Mutating a nanobody against a DUF1858 domain-containing protein

The target is a DUF1858 domain-containing protein from the Terrabacteria group: MAISSKSKLREVLEDERAVAIIDEYIPGFVSNPELGPVAGMKMRVLLKFPQVGLPKEQIDEIIARLDALDAE

The starting nanobody binder, numbered sequentially along its chain, is: EVQLVESGGGLVQPGGSLTLSCAASGSISGFKFVAWYRQAPGKKRELVAGISSGGKTYYMDSVKGRFTISRDNAKNSVYLQMNSLRAEDTAVYYCAATRDLSGFFKDYYWGQGTLVTVSS

Backbone model:
Amino acid sequence: MAISSKSKLREVLEDERAVAIIDEYIPGFVSNPELGPVAGMKMRVLLKFPQVGLPKEQIDEIIARLDALDAE
Amino acid sequence: EVQLVESGGGLVQPGGSLTLSCAASGSISGFKFVAWYRQAPGKKRELVAGISSGGKTYYMDSVKGRFTISRDNAKNSVYLQMNSLRAEDTAVYYCAATRDLSGFFKDYYWGQGTLVTVSS
């Protein structure tokens, strides 16, 4: 299955490339034991949650990198 | 200690509407994020909608356009307006709130839940 920022978190967490991208910006996010209740949310929505706390520019970078994974 | 109390659940027909309320025993102006979660029988708890202290709202895809979360700081309450209800929306709905965003989704205060049943 193709992975992008529009993928659900549970799908993103199954892709090692996507996990590596997220881990660069939000260390410890993918190993957070409390992600279960948000596993069905699109990654692009989760990245914008105030809990993430990243500058818009970094959120946009993550989105762009996730969207590029399967463009080849 | 803050207590959250949900109300407004009940039995409703498909296509119907309900308004859930979450009343806080303390001021909700100090909460940085308030959310509604739901848990259907046999399913894991899932976030349905959230609202930040600045008023920005967040929705899961399956409820977007049908559900509206709002907050009223003067009444120490958060609301979930649920329209166009479907059988799949049947669940116990929980209000949850945090004053501390650093734990991501931990350190929430949780309500006891209110049951919503959507059935003909």
């Amino acid at each position: 299955m193709a992975i992008s920022s529009k993928s659900k978190l549970r799908e993103v967490l199954e892709d090692e490339r996507a996990v590596a991208i997220i881990d660069e910006y939000i260390p410890g996010f993918v190993s957070n034991p409390e992600l279960g209740p948000v596993a069905g949310m699109k990654m692009r929505v989760l990245l914008k949650f105030p809990q993430v706390g990243l500058p818009k520019e970094q959120i946009d970078e993550i989105i762009a990198r996730l969207d590029a994974l399967d463009a080849e | 200690e803050v207590q959250l109390v949900e109300s407004g659940g009940g039995l409703v027909q498909p296509g119907g509407s309900l308004t859930l309320s979450c009343a806080a025993s303390g001021s909700i102006s100090g909460f940085k994020f308030v959310a509604w979660y739901r848990q259907a029988p046999g399913k894991k708890r899932e976030l349905v909608a959230g609202i930040s202290s600045g008023g920005k709202t967040y929705y899961m895809d399956s409820v977007k356009g049908r559900f509206t979360i709002s907050r009223d700081n003067a009444k120490n309450s958060v609301y979930l307006q649920m329209n166009s209800l479907r059988a799949e929306d049947t669940a116990v709905y929980y209000c949850a709130a945090t004053r501390d965003l650093s734990g991501f989704f931990k350190d929430y205060y949780w309500g006891q839940g209110t049951l919503v049943t959507v059935s003909s």

All structures and binding outcomes here are predictions from modelled interfaces, not measurements.

Round 1 makes the binder mutations G103K and F104L in CDR3. Gly103 grazes target Asn32, while Phe104 rests against target Phe29, Leu35, Gln51 and Val52. The modelled interface deteriorates sharply, and the starting design remains the incumbent. No reliable binding pose emerges, so there are no contacts to show which mutation is responsible.

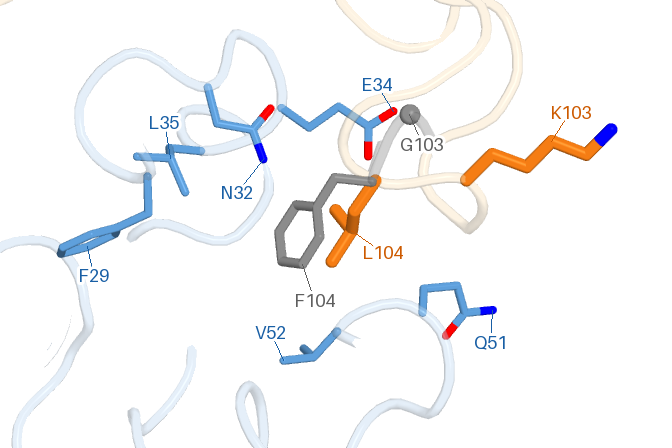
G103K and F104L with target Phe29, Asn32, Glu34, Leu35, Gln51 and Val52, showing old side chains in gray, new ones in orange and target residues in blue. These views use one predicted model apiece and draw its polar contacts as dashes; the description keeps to bonds found in a majority of the models.

Round 2 tries I28L in CDR1 and S52D in CDR2. Ile28 has no lasting target contact, and Ser52 only brushes target Pro50. The pair is predicted to be tolerated, but is not kept. Both new residues stay peripheral, which probably explains the small effect, although binder Phe105 picks up target Leu46 and Gln51.

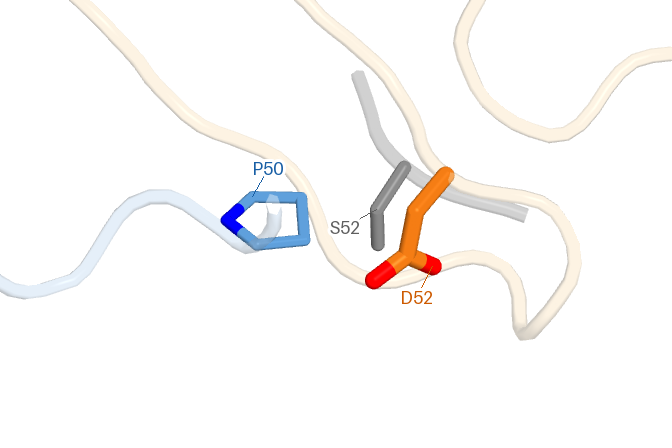
S52D beside target Pro50.

Round 3 combines S52D, F104L and D107M. Ser52 skims target Pro50, Phe104 occupies the largely hydrophobic patch around target Phe29, and Asp107 in CDR3 has no stable partner. The modelled interface improves, making this the incumbent. Leu104 keeps target Phe29 and Gln51 but trades Leu35 and Val52 for Asn32, while the other two mutations add no contacts. Binder Phe105 gains target Phe29, Leu46 and Gln51, and binder Tyr108 loses its hydrogen bond to that glutamine. The smaller leucine may let the neighbouring ring settle in, though no mutation can be credited alone.

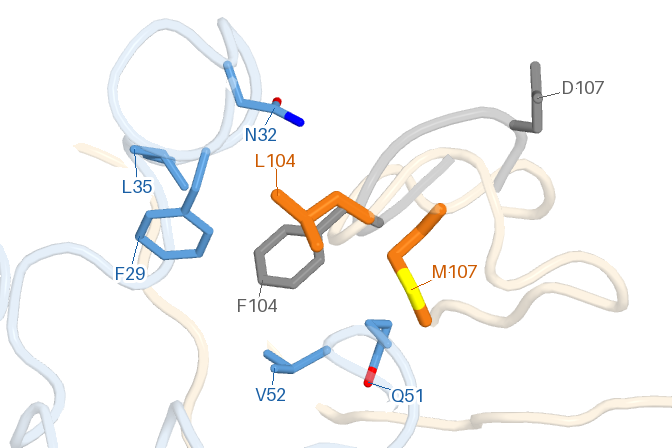
F104L and D107M with target Phe29, Asn32, Leu35, Gln51 and Val52.

Round 4 applies D52S and K56R to CDR2 residues that lightly touch target Pro50 and Lys48, respectively. The modelled interface holds about level, and the incumbent stays. Both contacts remain glancing, suggesting little depends on them here. Binder Tyr58 gains packing and a hydrogen bond with target Lys48, to no evident benefit.

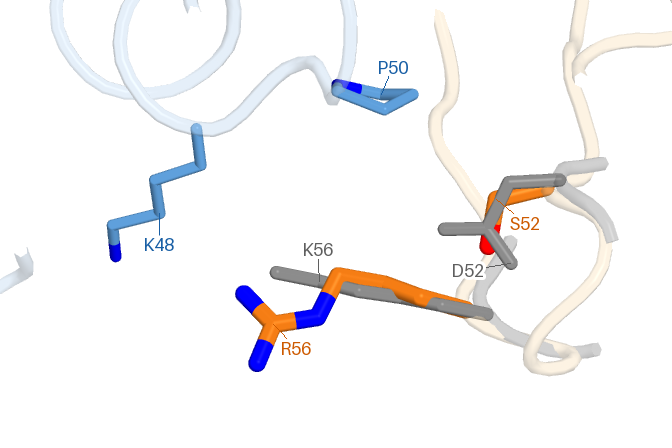
D52S and K56R near target Lys48 and Pro50.

Round 5 introduces F33N, G103N and K106D. Phe33 in CDR1 covers target Phe49, Pro50 and Gln51, Gly103 grazes target Asn32 and Glu34, and Lys106 in CDR3 leans on that glutamate. The combination is predicted to be severely damaging and is dropped. The binder cannot be placed with confidence. Plausible causes are the loss of aromatic packing and a new negative charge beside target Glu34.

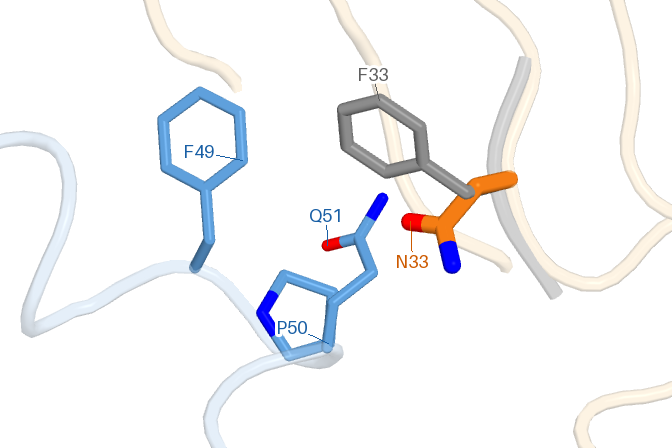
F33N overlaid on the earlier design's pose, with target Phe49, Pro50 and Gln51.

Round 6 pairs D52S with Y59F in CDR2. Asp52 lies just within reach of target Pro50, as Tyr59 does of target Met41 and Val45. The mutations are predicted to be tolerated, without displacing the incumbent. Both sites stay marginal, so the tyrosine hydroxyl seems dispensable. Elsewhere, binder Tyr58 gains a hydrogen bond to the backbone of target Lys48, and binder Leu104 reaches target Val52.

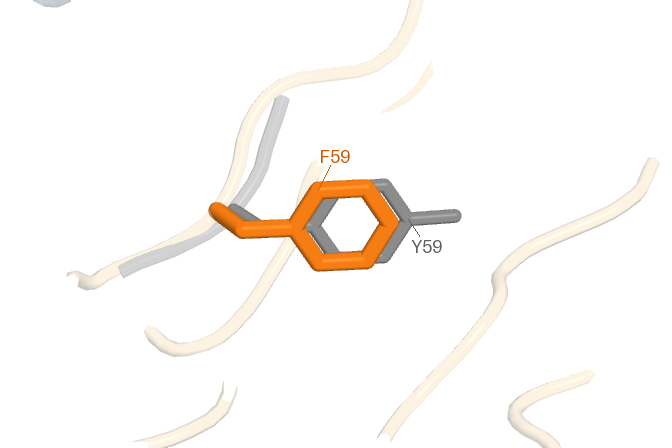
Y59F, with no target residue near enough to draw.

Round 7 tests G55R and G103K. Gly55 in CDR2 makes no consistent contact, and Gly103 skirts target Asn32 and Glu34. This pair is predicted to be advantageous and is carried forward. Arg55 finds no steady partner, and Lys103 only brushes target Gln51. Binder Tyr58 gains packing on target Val45 and Lys48 and a hydrogen bond to the latter's backbone, while binder Phe33 and Phe105 lose packing on target Gln51, and binder Leu104 on target Asn32. The benefit may therefore be indirect. Since G103K was also part of round 1, its effect probably depends on the surrounding sequence.

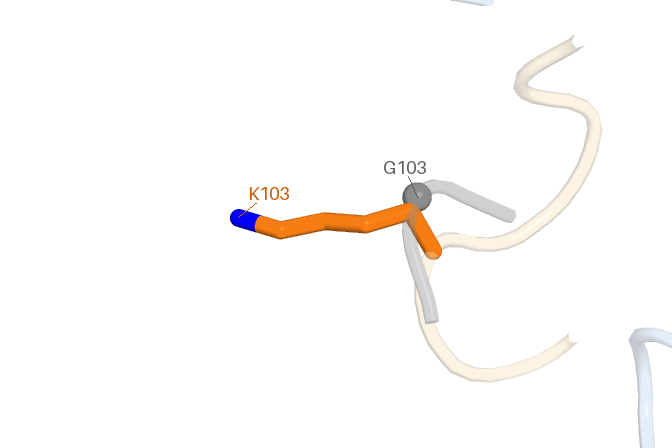
G103K, with no target residue close enough to show.

Round 8 makes F31I and K56R. Phe31 in CDR1 has no persistent target contact, while Lys56 just reaches target Lys48. The modelled interface improves, and both mutations join the incumbent. Ile31 and Arg56 are no more engaged than their predecessors, though binder Phe105 now meets target Glu34. Contacts at the mutated sites do not explain the gain.

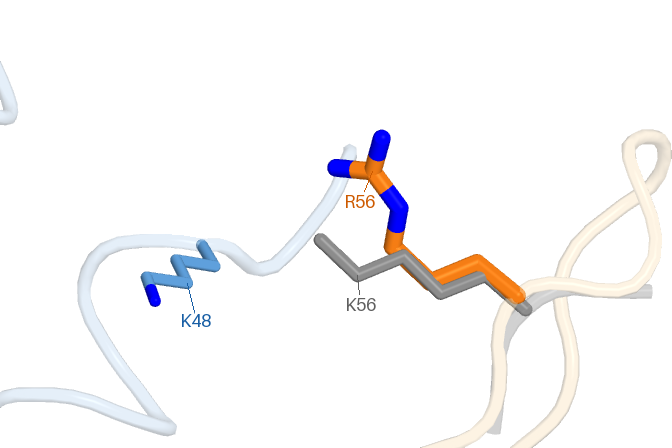
K56R beside target Lys48.

Round 9 restores two starting residues through D52S and L104F. By now Asp52 rests on target Pro50, and Leu104 contacts target Phe29, Gln51 and Val52, with a backbone hydrogen bond to target Asn32. The modelled interface deteriorates greatly, so the incumbent stands. Ser52 loosens from the proline, and Phe104 adds packing on target Asn32 and Leu35 but lacks the hydrogen bond. Binder Phe105 loses target Phe29 and Glu34, and binder Tyr58 loses target Val45. With D52S tolerated twice before, crowding by the larger Phe104 is the likelier cause, though Asp52 may now matter too.

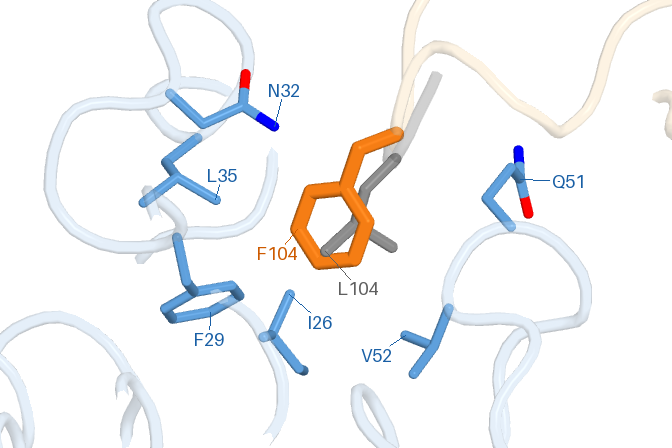
L104F among target Ile26, Phe29, Asn32, Leu35, Gln51 and Val52.

Round 10 brings together D52Y, F105L and M107L. Asp52 sits against target Pro50, and Met107 grazes target Gln51. Phe105 in CDR3 nestles among target Phe29, Glu34, Leu35, Val38, Leu46 and Phe49, with a backbone hydrogen bond to target Gln51. Predicted to be highly damaging, the set is discarded. No dependable pose is found. Leucine may underfill this mostly hydrophobic pocket, but the bulky Tyr52 could also interfere.

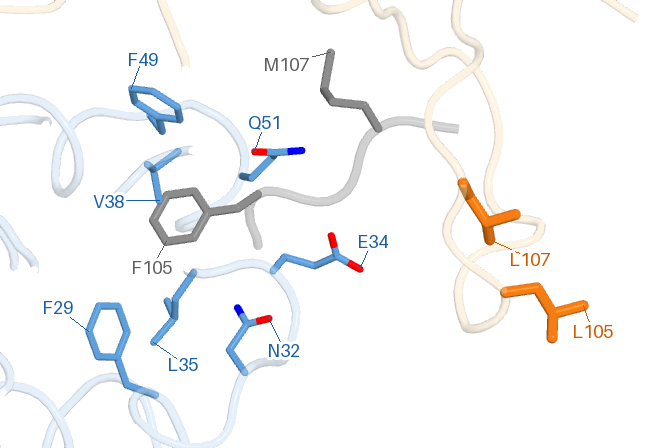
F105L and M107L on the earlier design's pose, with target residues including Phe29, Val38, Phe49 and Gln51.

Round 11 tries Y59L and F105H. Tyr59 skims target Met41 and Val45, while Phe105 fills its pocket. The modelled interface deteriorates steeply, and neither mutation is kept. With no trustworthy pose, the reason is a guess: histidine is aromatic, but perhaps too small and polar for these surroundings.

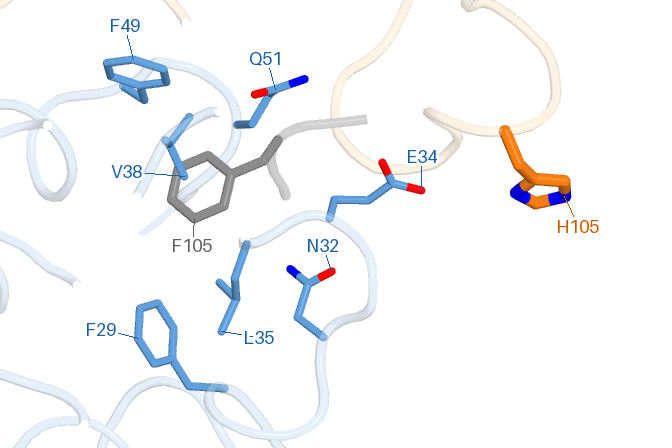
F105H on the earlier design's pose, with target residues including Phe29, Leu35, Val38 and Phe49.

Round 12 makes D52V, Y58I and L101S. Asp52 touches target Pro50, and Leu101 in CDR3 covers target Pro50 and Gln51. Tyr58 in CDR2 spans target Val45, Lys48, Phe49 and Pro50 and hydrogen bonds to the lysine's backbone. The trio is predicted to be very damaging and is set aside. Val52 keeps its contact, but Ile58 retains only target Phe49, and Ser101 scarcely reaches target Gln51. The two shortened side chains probably leave this stretch poorly covered.

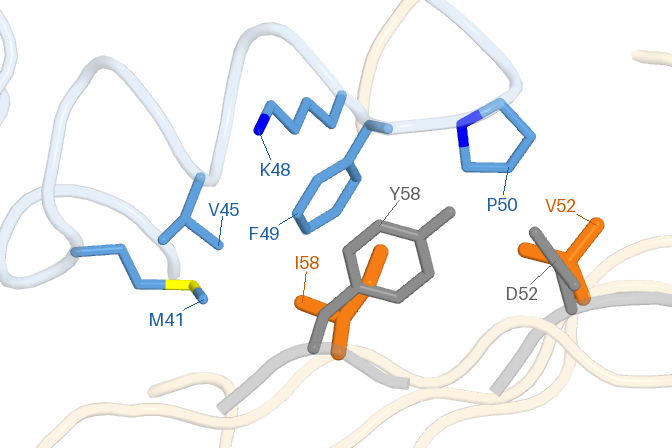
Y58I and D52V with target Met41, Val45, Lys48, Phe49 and Pro50.

Round 13 combines F33P and F105M. Phe33 lies on target Phe49 and Pro50, and Phe105 occupies the pocket lined by target Phe29 and Val38. The modelled interface deteriorates badly, leaving the incumbent in place. No convincing pose results. Proline may distort CDR1, and flexible methionine may be a poor substitute for a flat ring.

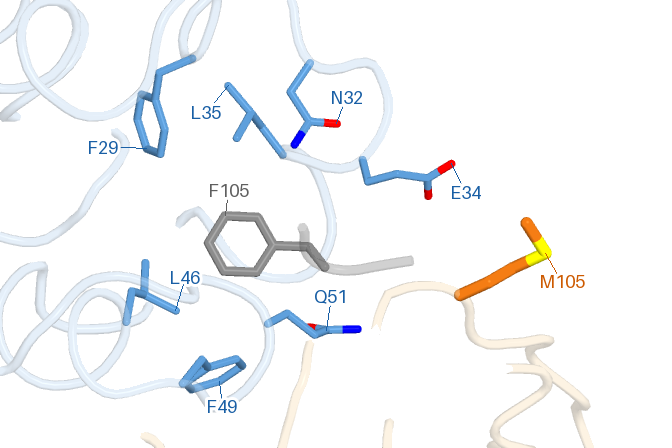
F105M on the earlier design's pose, with target residues including Phe29, Leu35, Leu46 and Phe49.

Round 14 introduces Y58W and L101Y. Tyr58 lies across target Val45, Lys48, Phe49 and Pro50, and Leu101 meets target Pro50 and Gln51. The pair is predicted to be strongly damaging and is not adopted. Both new residues keep the old partners, yet binder Asp52 loses target Pro50, binder Phe105 loses target Glu34, and binder Lys106 loses its backbone hydrogen bond to target Gln51. The added bulk may push other parts of the interface apart.

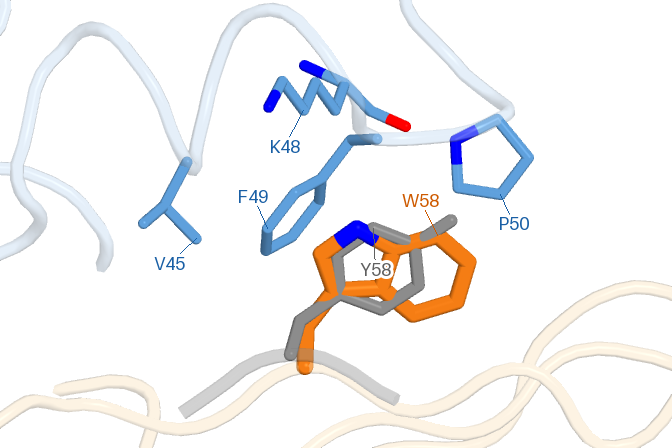
Y58W with target Val45, Lys48, Phe49 and Pro50.

Round 15 tests L104I and F105L. Leu104 rests against target Phe29, Gln51 and Val52, next to the pocket holding binder Phe105. The modelled interface deteriorates markedly, and the incumbent remains. Ile104 keeps its backbone hydrogen bond but packs only against target Val52. Leu105 holds target Glu34, Val38 and Phe49, losing Phe29, Leu35, Leu46 and the hydrogen bond to Gln51. Hydrophobicity alone seems insufficient without a matching shape.

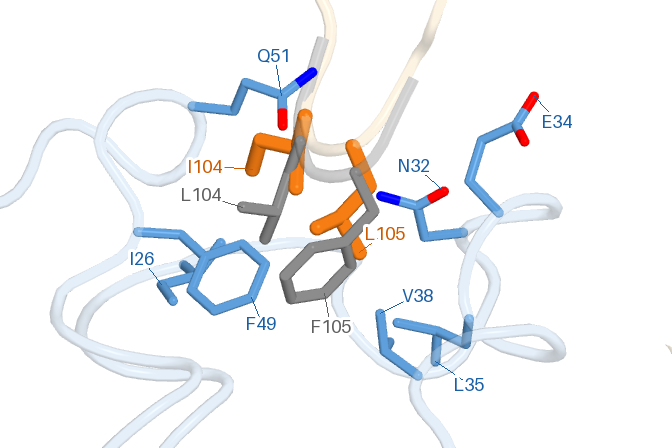
L104I and F105L with target residues including Asn32, Glu34, Val38 and Phe49.

Round 16 applies D100H and K106L in CDR3. Asp100 brushes target Gln51. Lys106 packs against target Glu34, forms a salt bridge with it, and makes a backbone hydrogen bond to target Gln51. The mutations are predicted to be heavily damaging and are left out. His100 has no stable contact, and Leu106 preserves the packing and hydrogen bond but cannot form the salt bridge. Binder Phe105 also loses target Glu34. The missing charge pair is a likely cause, though D100H may contribute.

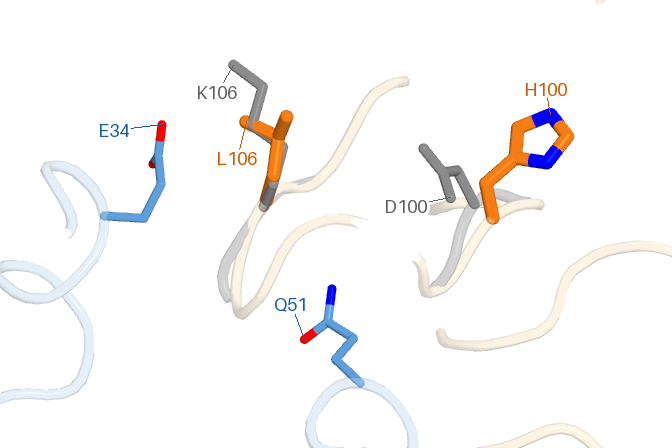
K106L and D100H with target Glu34 and Gln51.

The best design is the incumbent from round 8, whose confidently modelled interface improves greatly on the start. It carries F31I, S52D, G55R, K56R, G103K, F104L and D107M: EVQLVESGGGLVQPGGSLTLSCAASGSISGIKFVAWYRQAPGKKRELVAGIDSGRRTYYMDSVKGRFTISRDNAKNSVYLQMNSLRAEDTAVYYCAATRDLSKLFKMYYWGQGTLVTVSS

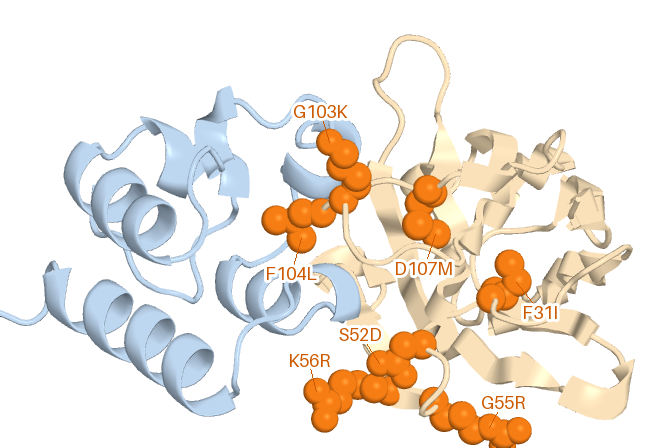
The final complex, with the target pale blue, the binder pale orange and side chains that differ from the start as orange spheres.

Against this target, the predictions favor a binder with Phe105 in the hydrophobic pocket, leucine beside it at 104, and a positive Lys106 facing target Glu34. They also favor binder Phe33, Tyr58 and Leu101 around target Pro50, with Asp52 at the edge. The framework contacts remain untested: binder Tyr37 and Leu47 meet target Pro37, and binder Asp61 forms a salt bridge with target Lys42. Because the mutations come in groups, the cautions are inferences: avoid smaller, polar or flexible replacements for Phe105, removing the ring at 33 or the charge at 106, and either shrinking or enlarging positions 58 and 101 together.